User: The target is a DUF1450 domain-containing protein from Bacillaceae: METRKGAIKPSFSFCLTNLDMYSGVVEQKLRYKGFKTIEFHCLGLCADCMNGSVAIKDENEIVNPEEWLCSE

The starting antibody Fv, numbered sequentially along each chain, is: VH: EVQLVESGGGLVQPGGSLRLSCAASGFTLSSYPMHWVRQAPGKGLEWVAATIRGGGITTYADSVKGRFTISADTSKNTAYLQMNSLRAEDTAVYYCARLQSSGFGGFDYWGQGTLVTVSS VL: DIQMTQSPSSLSASVGDRVTITCRASQSVAFLLAWYQQKPGKAPKLLIYSSDKLESGVPSRFSGSRSGTDFTLTISSLQPEDFATYYCQQLFNGITFGQGTKVEIK

Co-folded model of the target and the binder:
């Protein structure tokens, strides 16, 4: 798979708790496809984190990364 | 109505131990991240510890790691902070706080605080 | 560790003044920043979460904004009850608070 030159791929930030519970696989898929992922230790995501896969896209937007990846 | 009530503060000598309690009402404690935040007299706020899933996952500030233990008793809807090997710099008002349930929020409910004084 | 630097450390202002308090993160915290008000002898009260979202029950004269790693709390028309110390707090990587800004009413 080739990364398009000059294109900026979105980044995805994942809380470590959500990675442990839900998002580990989707983070690995994003990394394999060449997307930047950032891991953070946010203690405040536990309500969101307990309800399923969640990430912050481009440091600005809450997304479900599994749904986002499927729609691409 | 959501309420948090801390108790268990007091005067203790250096090297001593105290156990703080945070009794929650109006919500199920194990469904929310619960935190301890402290404030030394005349100083700012310092995060201390957190528990998720009613004690299943715990995290500590470096300054207290190995000395403090956060836990919860879901049958009593109460969180605890066991403080061992206390030092003068642990003197503070200790607050328990609940993190908001959505939107990557902040601490929306705090208790009134309980004073811990560590002095010879 | 992420350092949160507030400025100023204190200020004096008159009722009706527009007050701004800034908080700078030492690295990215995305939008995961909250503002608190604390009055003497009381627990902190949440004002703003997620950089710019007003907490329920907080007067609309309070607002938050973000520019990169710089965050601002604004009180559009200072009231006598706004005498307090204000703290910013990031929750992107761990939890750290700014050192506080004391607002005094002339």

Advisor: All structures and binding effects discussed here are computed, and none is measured.

User: What happens with heavy-chain I to T at position 52, together with F to G at position 104?

Advisor: Predicted binding is reduced. I52, in CDR-H2, rests against the target's M50, and F104, in CDR-H3, against its V54, I56 and I62. Both swaps remove hydrophobic surface, a likely cost, but the variant's pose is uncertain and neither can be blamed alone.

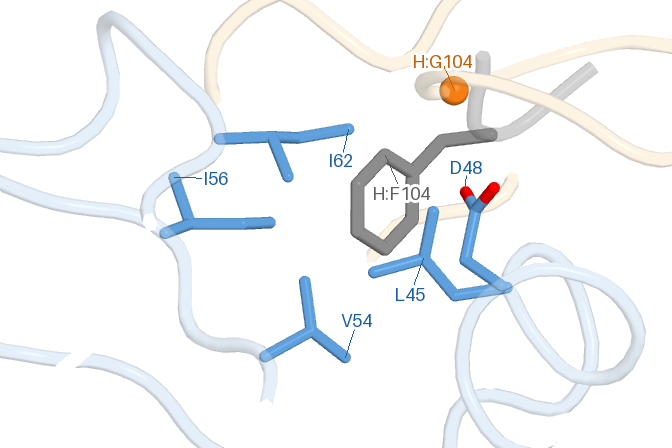
Heavy-chain F to G at position 104, old side chain gray and new orange, with the target's L45, D48, V54, I56 and I62 in blue. In every panel, a dashed line is a polar contact in that particular model; the text follows the consensus of the predictions, so the two can differ.

User: And light-chain L to F at position 32?

Advisor: The modelled interaction gets weaker. L32, in CDR-L1, lies against the target's I56. A ring may be too bulky there, though no reliable pose emerges to confirm that.

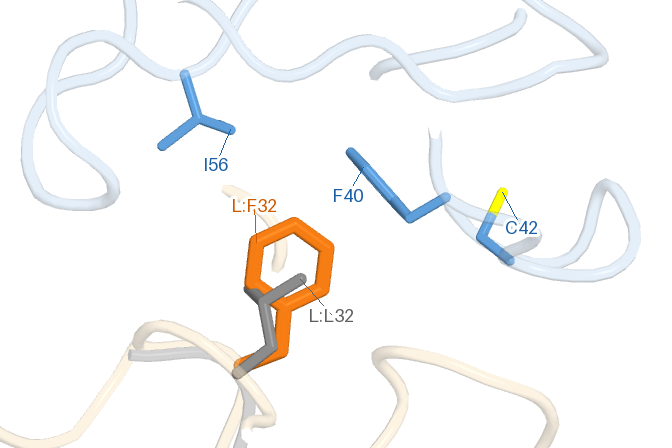
Light-chain L to F at position 32, with the target's F40, C42 and I56.

User: What about heavy-chain Q to M at position 100?

Advisor: Predicted binding is essentially unchanged. Either side chain at this CDR-H3 position only grazes the target's A47. Light-chain R66 gains a hydrogen bond to the target's N60, without evident benefit.

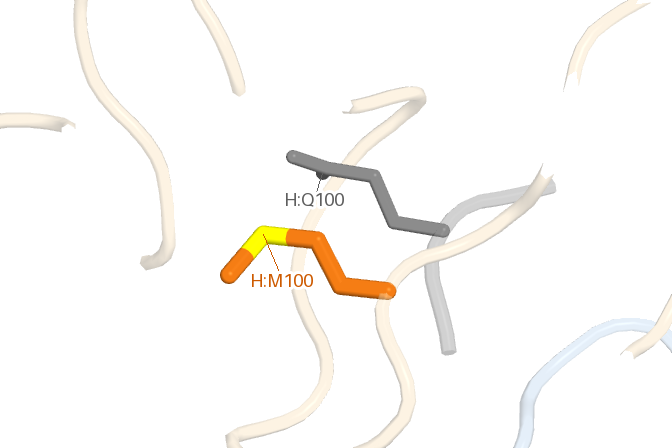
Heavy-chain Q to M at position 100, with no target residue near enough to draw.

User: What does light-chain F to Y at position 92 do?

Advisor: It comes out level in the prediction. Both rings pack against the target's F40 from CDR-L3, and Y92 adds a bond between its backbone and that of the target's C42. The shared aromatic contact seems to matter more than the hydroxyl.

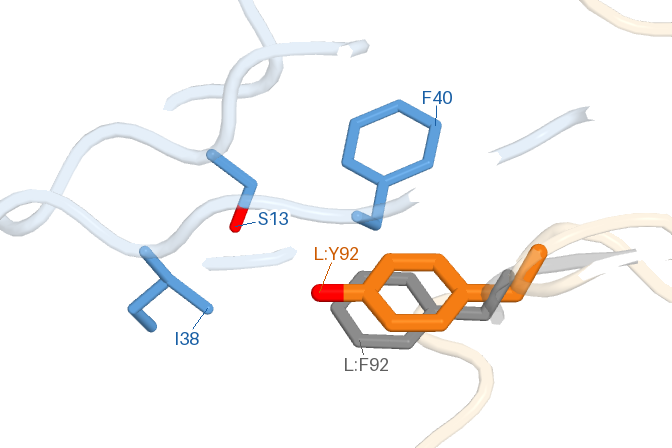
Light-chain F to Y at position 92, with the target's S13, I38 and F40.

User: How about light-chain F to L at position 31?

Advisor: The modelled interaction stays about the same. In CDR-L1, leucine keeps phenylalanine's contacts with the target's I56, N60 and I62, and adds a backbone-to-backbone hydrogen bond with its E59. This patch apparently needs no ring.

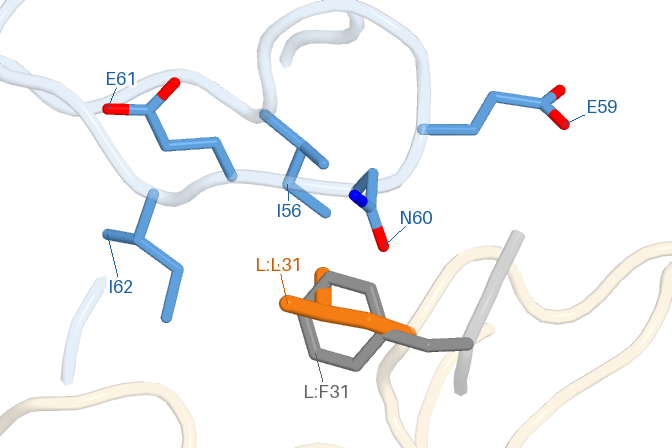
Light-chain F to L at position 31, with the target's I56, E59, N60, E61 and I62.

User: And light-chain F to M at position 31?

Advisor: Predicted binding is improved, making this the best design so far. M31 also touches the target's I56, N60 and I62 and bonds to the E59 backbone. Leucine does the same, so those contacts don't explain the gain. Perhaps the flexible, unbranched methionine fits more snugly.

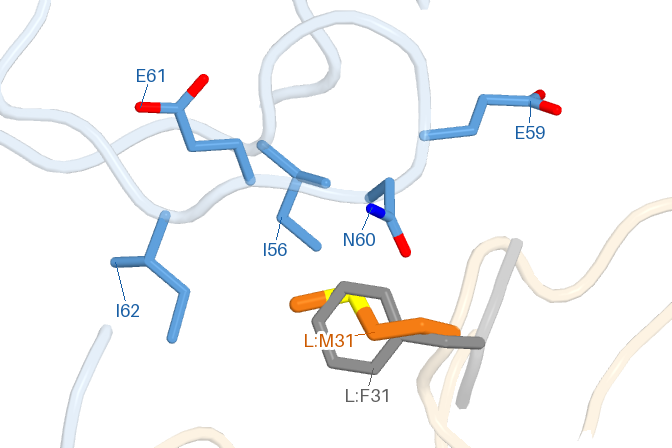
Light-chain F to M at position 31, with the target's I56, E59, N60, E61 and I62.

User: What follows from heavy-chain G to F at position 55?

Advisor: The prediction hardly moves. Neither residue at this CDR-H2 position makes lasting contact with the target, so the ring seems to have nothing to grip.

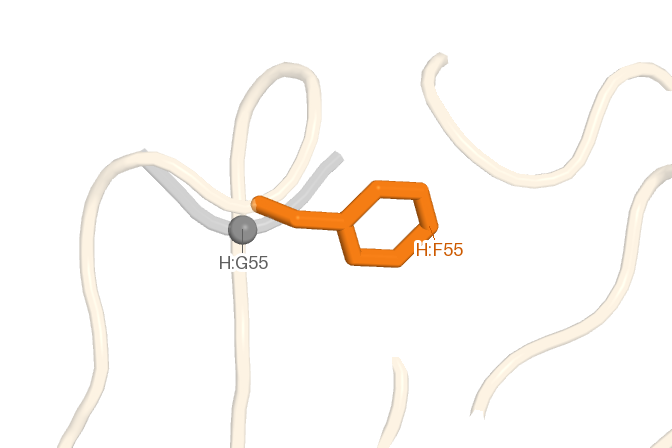
Heavy-chain G to F at position 55, with the old binder laid onto the new pose and no target residue within drawing range.

User: What about heavy-chain I to F at position 52?

Advisor: That is predicted to boost binding, and it joins light-chain M31 in the best design so far. Isoleucine touches the target's M50, while phenylalanine spans both A47 and M50, probably covering more of that helix's nonpolar face. Heavy-chain A50 also gains contact with the target's L45.

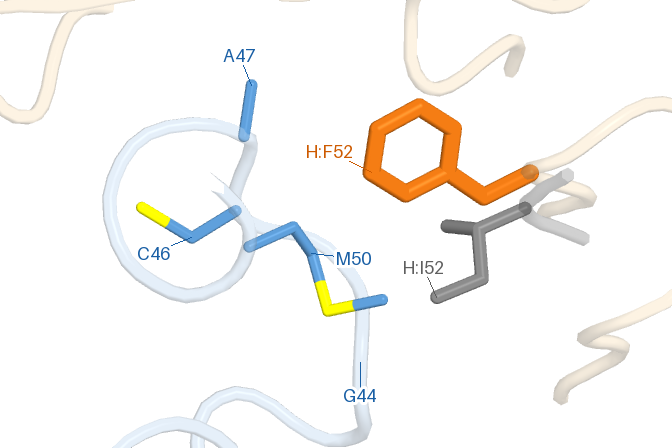
Heavy-chain I to F at position 52, with the target's G44, C46, A47 and M50.

User: How does heavy-chain F to L at position 104 fare?

Advisor: It comes out far behind in the prediction. In the best design so far, F104 contacts the target's C46, D48, C49, V54, I56 and I62. Leucine keeps the backbone hydrogen bond to D48 but loses C49 and V54, suggesting that it underfills the site. Heavy-chain T59 also loses a hydrogen bond to the target's L43 backbone.

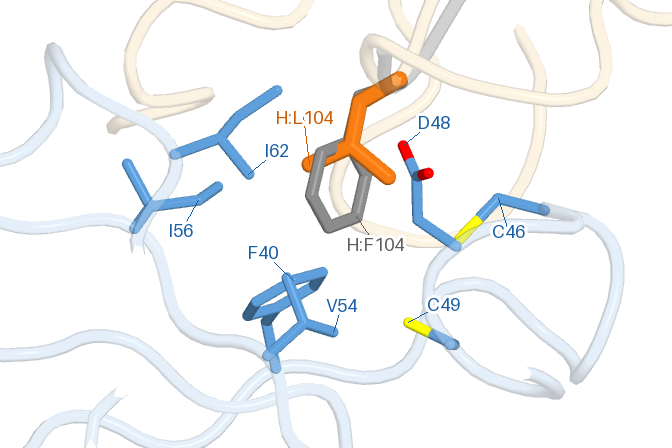
Heavy-chain F to L at position 104, with the target's F40, C46, D48, C49, V54, I56 and I62.

User: And heavy-chain F to I at position 104?

Advisor: Predicted binding is sharply reduced. Isoleucine retains the bond to the target's D48 but misses its C49, V54 and I56. Heavy-chain T59 again loses its bond, and heavy-chain W47 leaves the target's L45, although light-chain N93 gains packing against the target's H41. Hydrophobicity alone seems insufficient without the ring's size and shape.

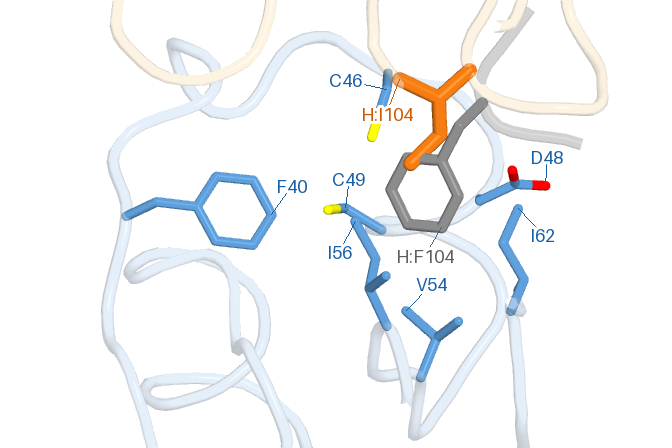
Heavy-chain F to I at position 104, with the target's F40, C46, D48, C49, V54, I56 and I62.

User: What about heavy-chain H to W at position 35?

Advisor: Predicted binding is roughly unchanged. Both residues touch the target's L45 from CDR-H1. Heavy-chain I57 gains contact with L45, while heavy-chain W47 and light-chain I95 lose it, and the heavy-chain T59 bond disappears. The larger ring appears mainly to reshuffle contacts.

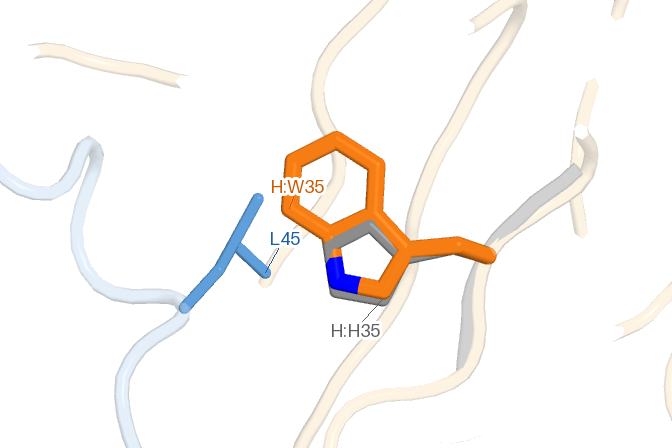
Heavy-chain H to W at position 35, with the target's L45.

User: What does light-chain S to D at position 28 do?

Advisor: It is expected to hurt badly. S28, in CDR-L1, hydrogen-bonds to the target's E59. Aspartate would replace a donor with a negative charge beside another, so repulsion is plausible, though the variant's pose is unreliable.

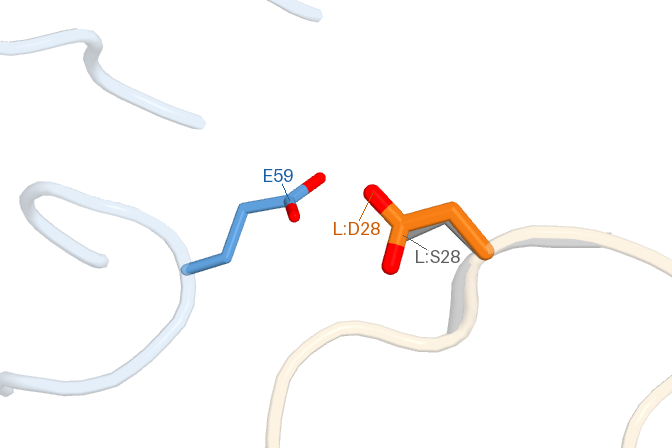
Light-chain S to D at position 28 near the target's E59, with the variant laid onto the earlier design's pose.

User: How about heavy-chain T to N at position 59, with L to H at position 99?

Advisor: The modelled interaction gets stronger, and both swaps enter the best design so far. In CDR-H2, N59, like threonine, packs against the target's L43 and hydrogen-bonds to its backbone. In CDR-H3, H99, like leucine, just brushes the target's L45 and C46. These contacts don't explain the gain, and neither swap can claim it alone.

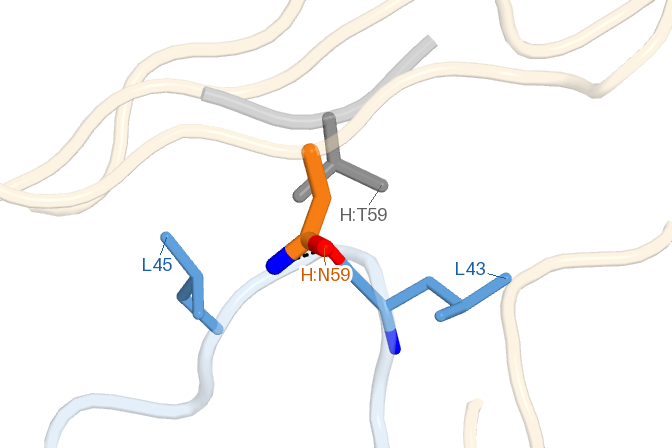
Heavy-chain T to N at position 59, with the target's L43 and L45.

User: And heavy-chain H to W at position 35, with S to Q at position 101?

Advisor: The pair comes out even in the prediction. W35 reaches the target's L45, which H35 no longer steadily touches. In CDR-H3, Q101 packs against the target's A47, where serine skims A47, D48 and N51. Heavy-chain P33 also meets the target's C46. Added contacts need not improve predicted binding.

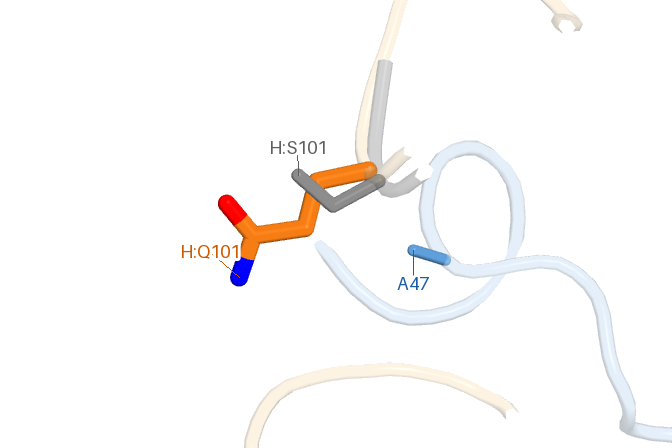
Heavy-chain S to Q at position 101, with the target's A47.

User: What about heavy-chain N to T at position 59, with S to D at position 102?

Advisor: Together they are predicted to diminish binding greatly. T59 packs against the target's L43 and L45 but lacks asparagine's bond to the L43 backbone. D102, in CDR-H3, grazes the target's D48 as serine does, but brings like charges together. Either the lost bond or repulsion could contribute.

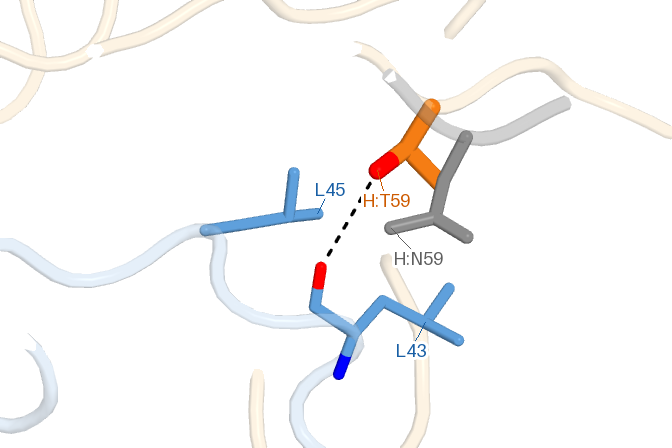
Heavy-chain N to T at position 59, with the target's L43 and L45.

User: And heavy-chain F to V at position 52, with R to Y at position 53?

Advisor: This variant comes out behind in the prediction. V52 touches the target's L45 instead of A47 and M50. Y53 still packs against M50 but loses arginine's hydrogen bond to its backbone. Heavy-chain H99 gains packing with the target's C46. A looser hold on the helix is a plausible cause, though the swaps cannot be separated.

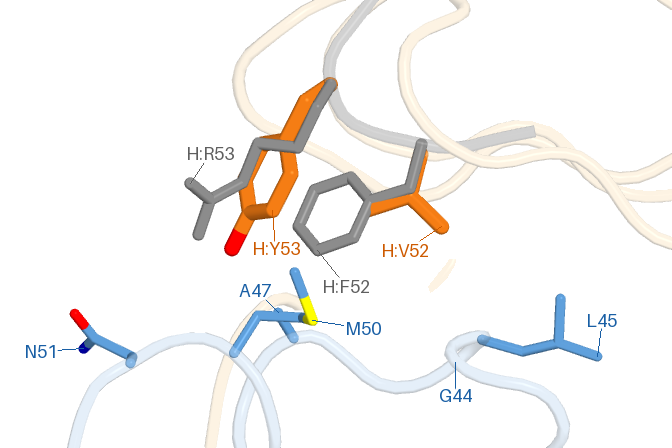
Heavy-chain F to V at position 52 and R to Y at position 53, with the target's G44, L45, A47, M50 and N51.

User: Which design is best overall?

Advisor: The one carrying light-chain M31 and heavy-chain F52, N59 and H99. Its predicted binding is far better than the starting design's, with moderate confidence in the modelled interface.

Its sequence is: VH: EVQLVESGGGLVQPGGSLRLSCAASGFTLSSYPMHWVRQAPGKGLEWVAATFRGGGITNYADSVKGRFTISADTSKNTAYLQMNSLRAEDTAVYYCARHQSSGFGGFDYWGQGTLVTVSS VL: DIQMTQSPSSLSASVGDRVTITCRASQSVAMLLAWYQQKPGKAPKLLIYSSDKLESGVPSRFSGSRSGTDFTLTISSLQPEDFATYYCQQLFNGITFGQGTKVEIK

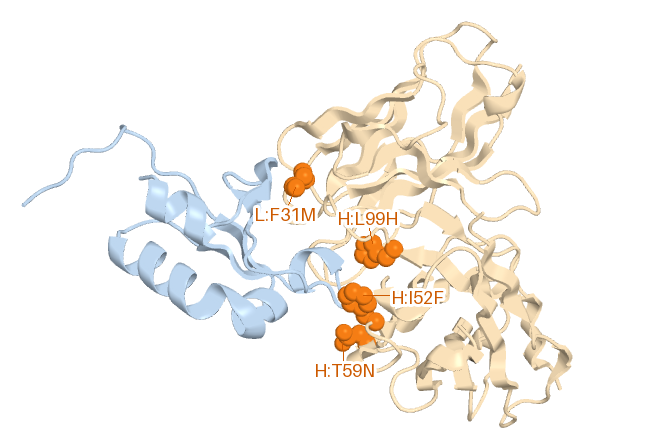
The whole final complex, with the target pale blue, the binder pale orange and the side chains that differ from the start as orange spheres.

User: What does this target want from a binder?

Advisor: The predictions favor well-fitted nonpolar side chains flanked by hydrogen bonds. In the heavy chain, that means phenylalanine at 104, reaching the target's C49, V54, I56 and I62, and at 52, covering its A47 and M50. Heavy-chain R53 and N59 bond to the target's backbone at M50 and L43, though N59 is favored only as a pair with heavy-chain H99.

In the light chain, the predictions favor methionine at 31 against the target's I56 and I62, leucine at 32, and either phenylalanine or tyrosine at 92 against the target's F40. Light-chain S28 and R66 supply a hydrogen bond and a salt bridge to the target's E59, while light-chain N93 and G94 hold its H41 backbone.

The predictions argue against smaller aliphatic residues at heavy-chain 104, phenylalanine at light-chain 32, and negative charge facing the target's E59 or, less certainly, its D48. Bulk added where the target is out of reach brings no predicted gain.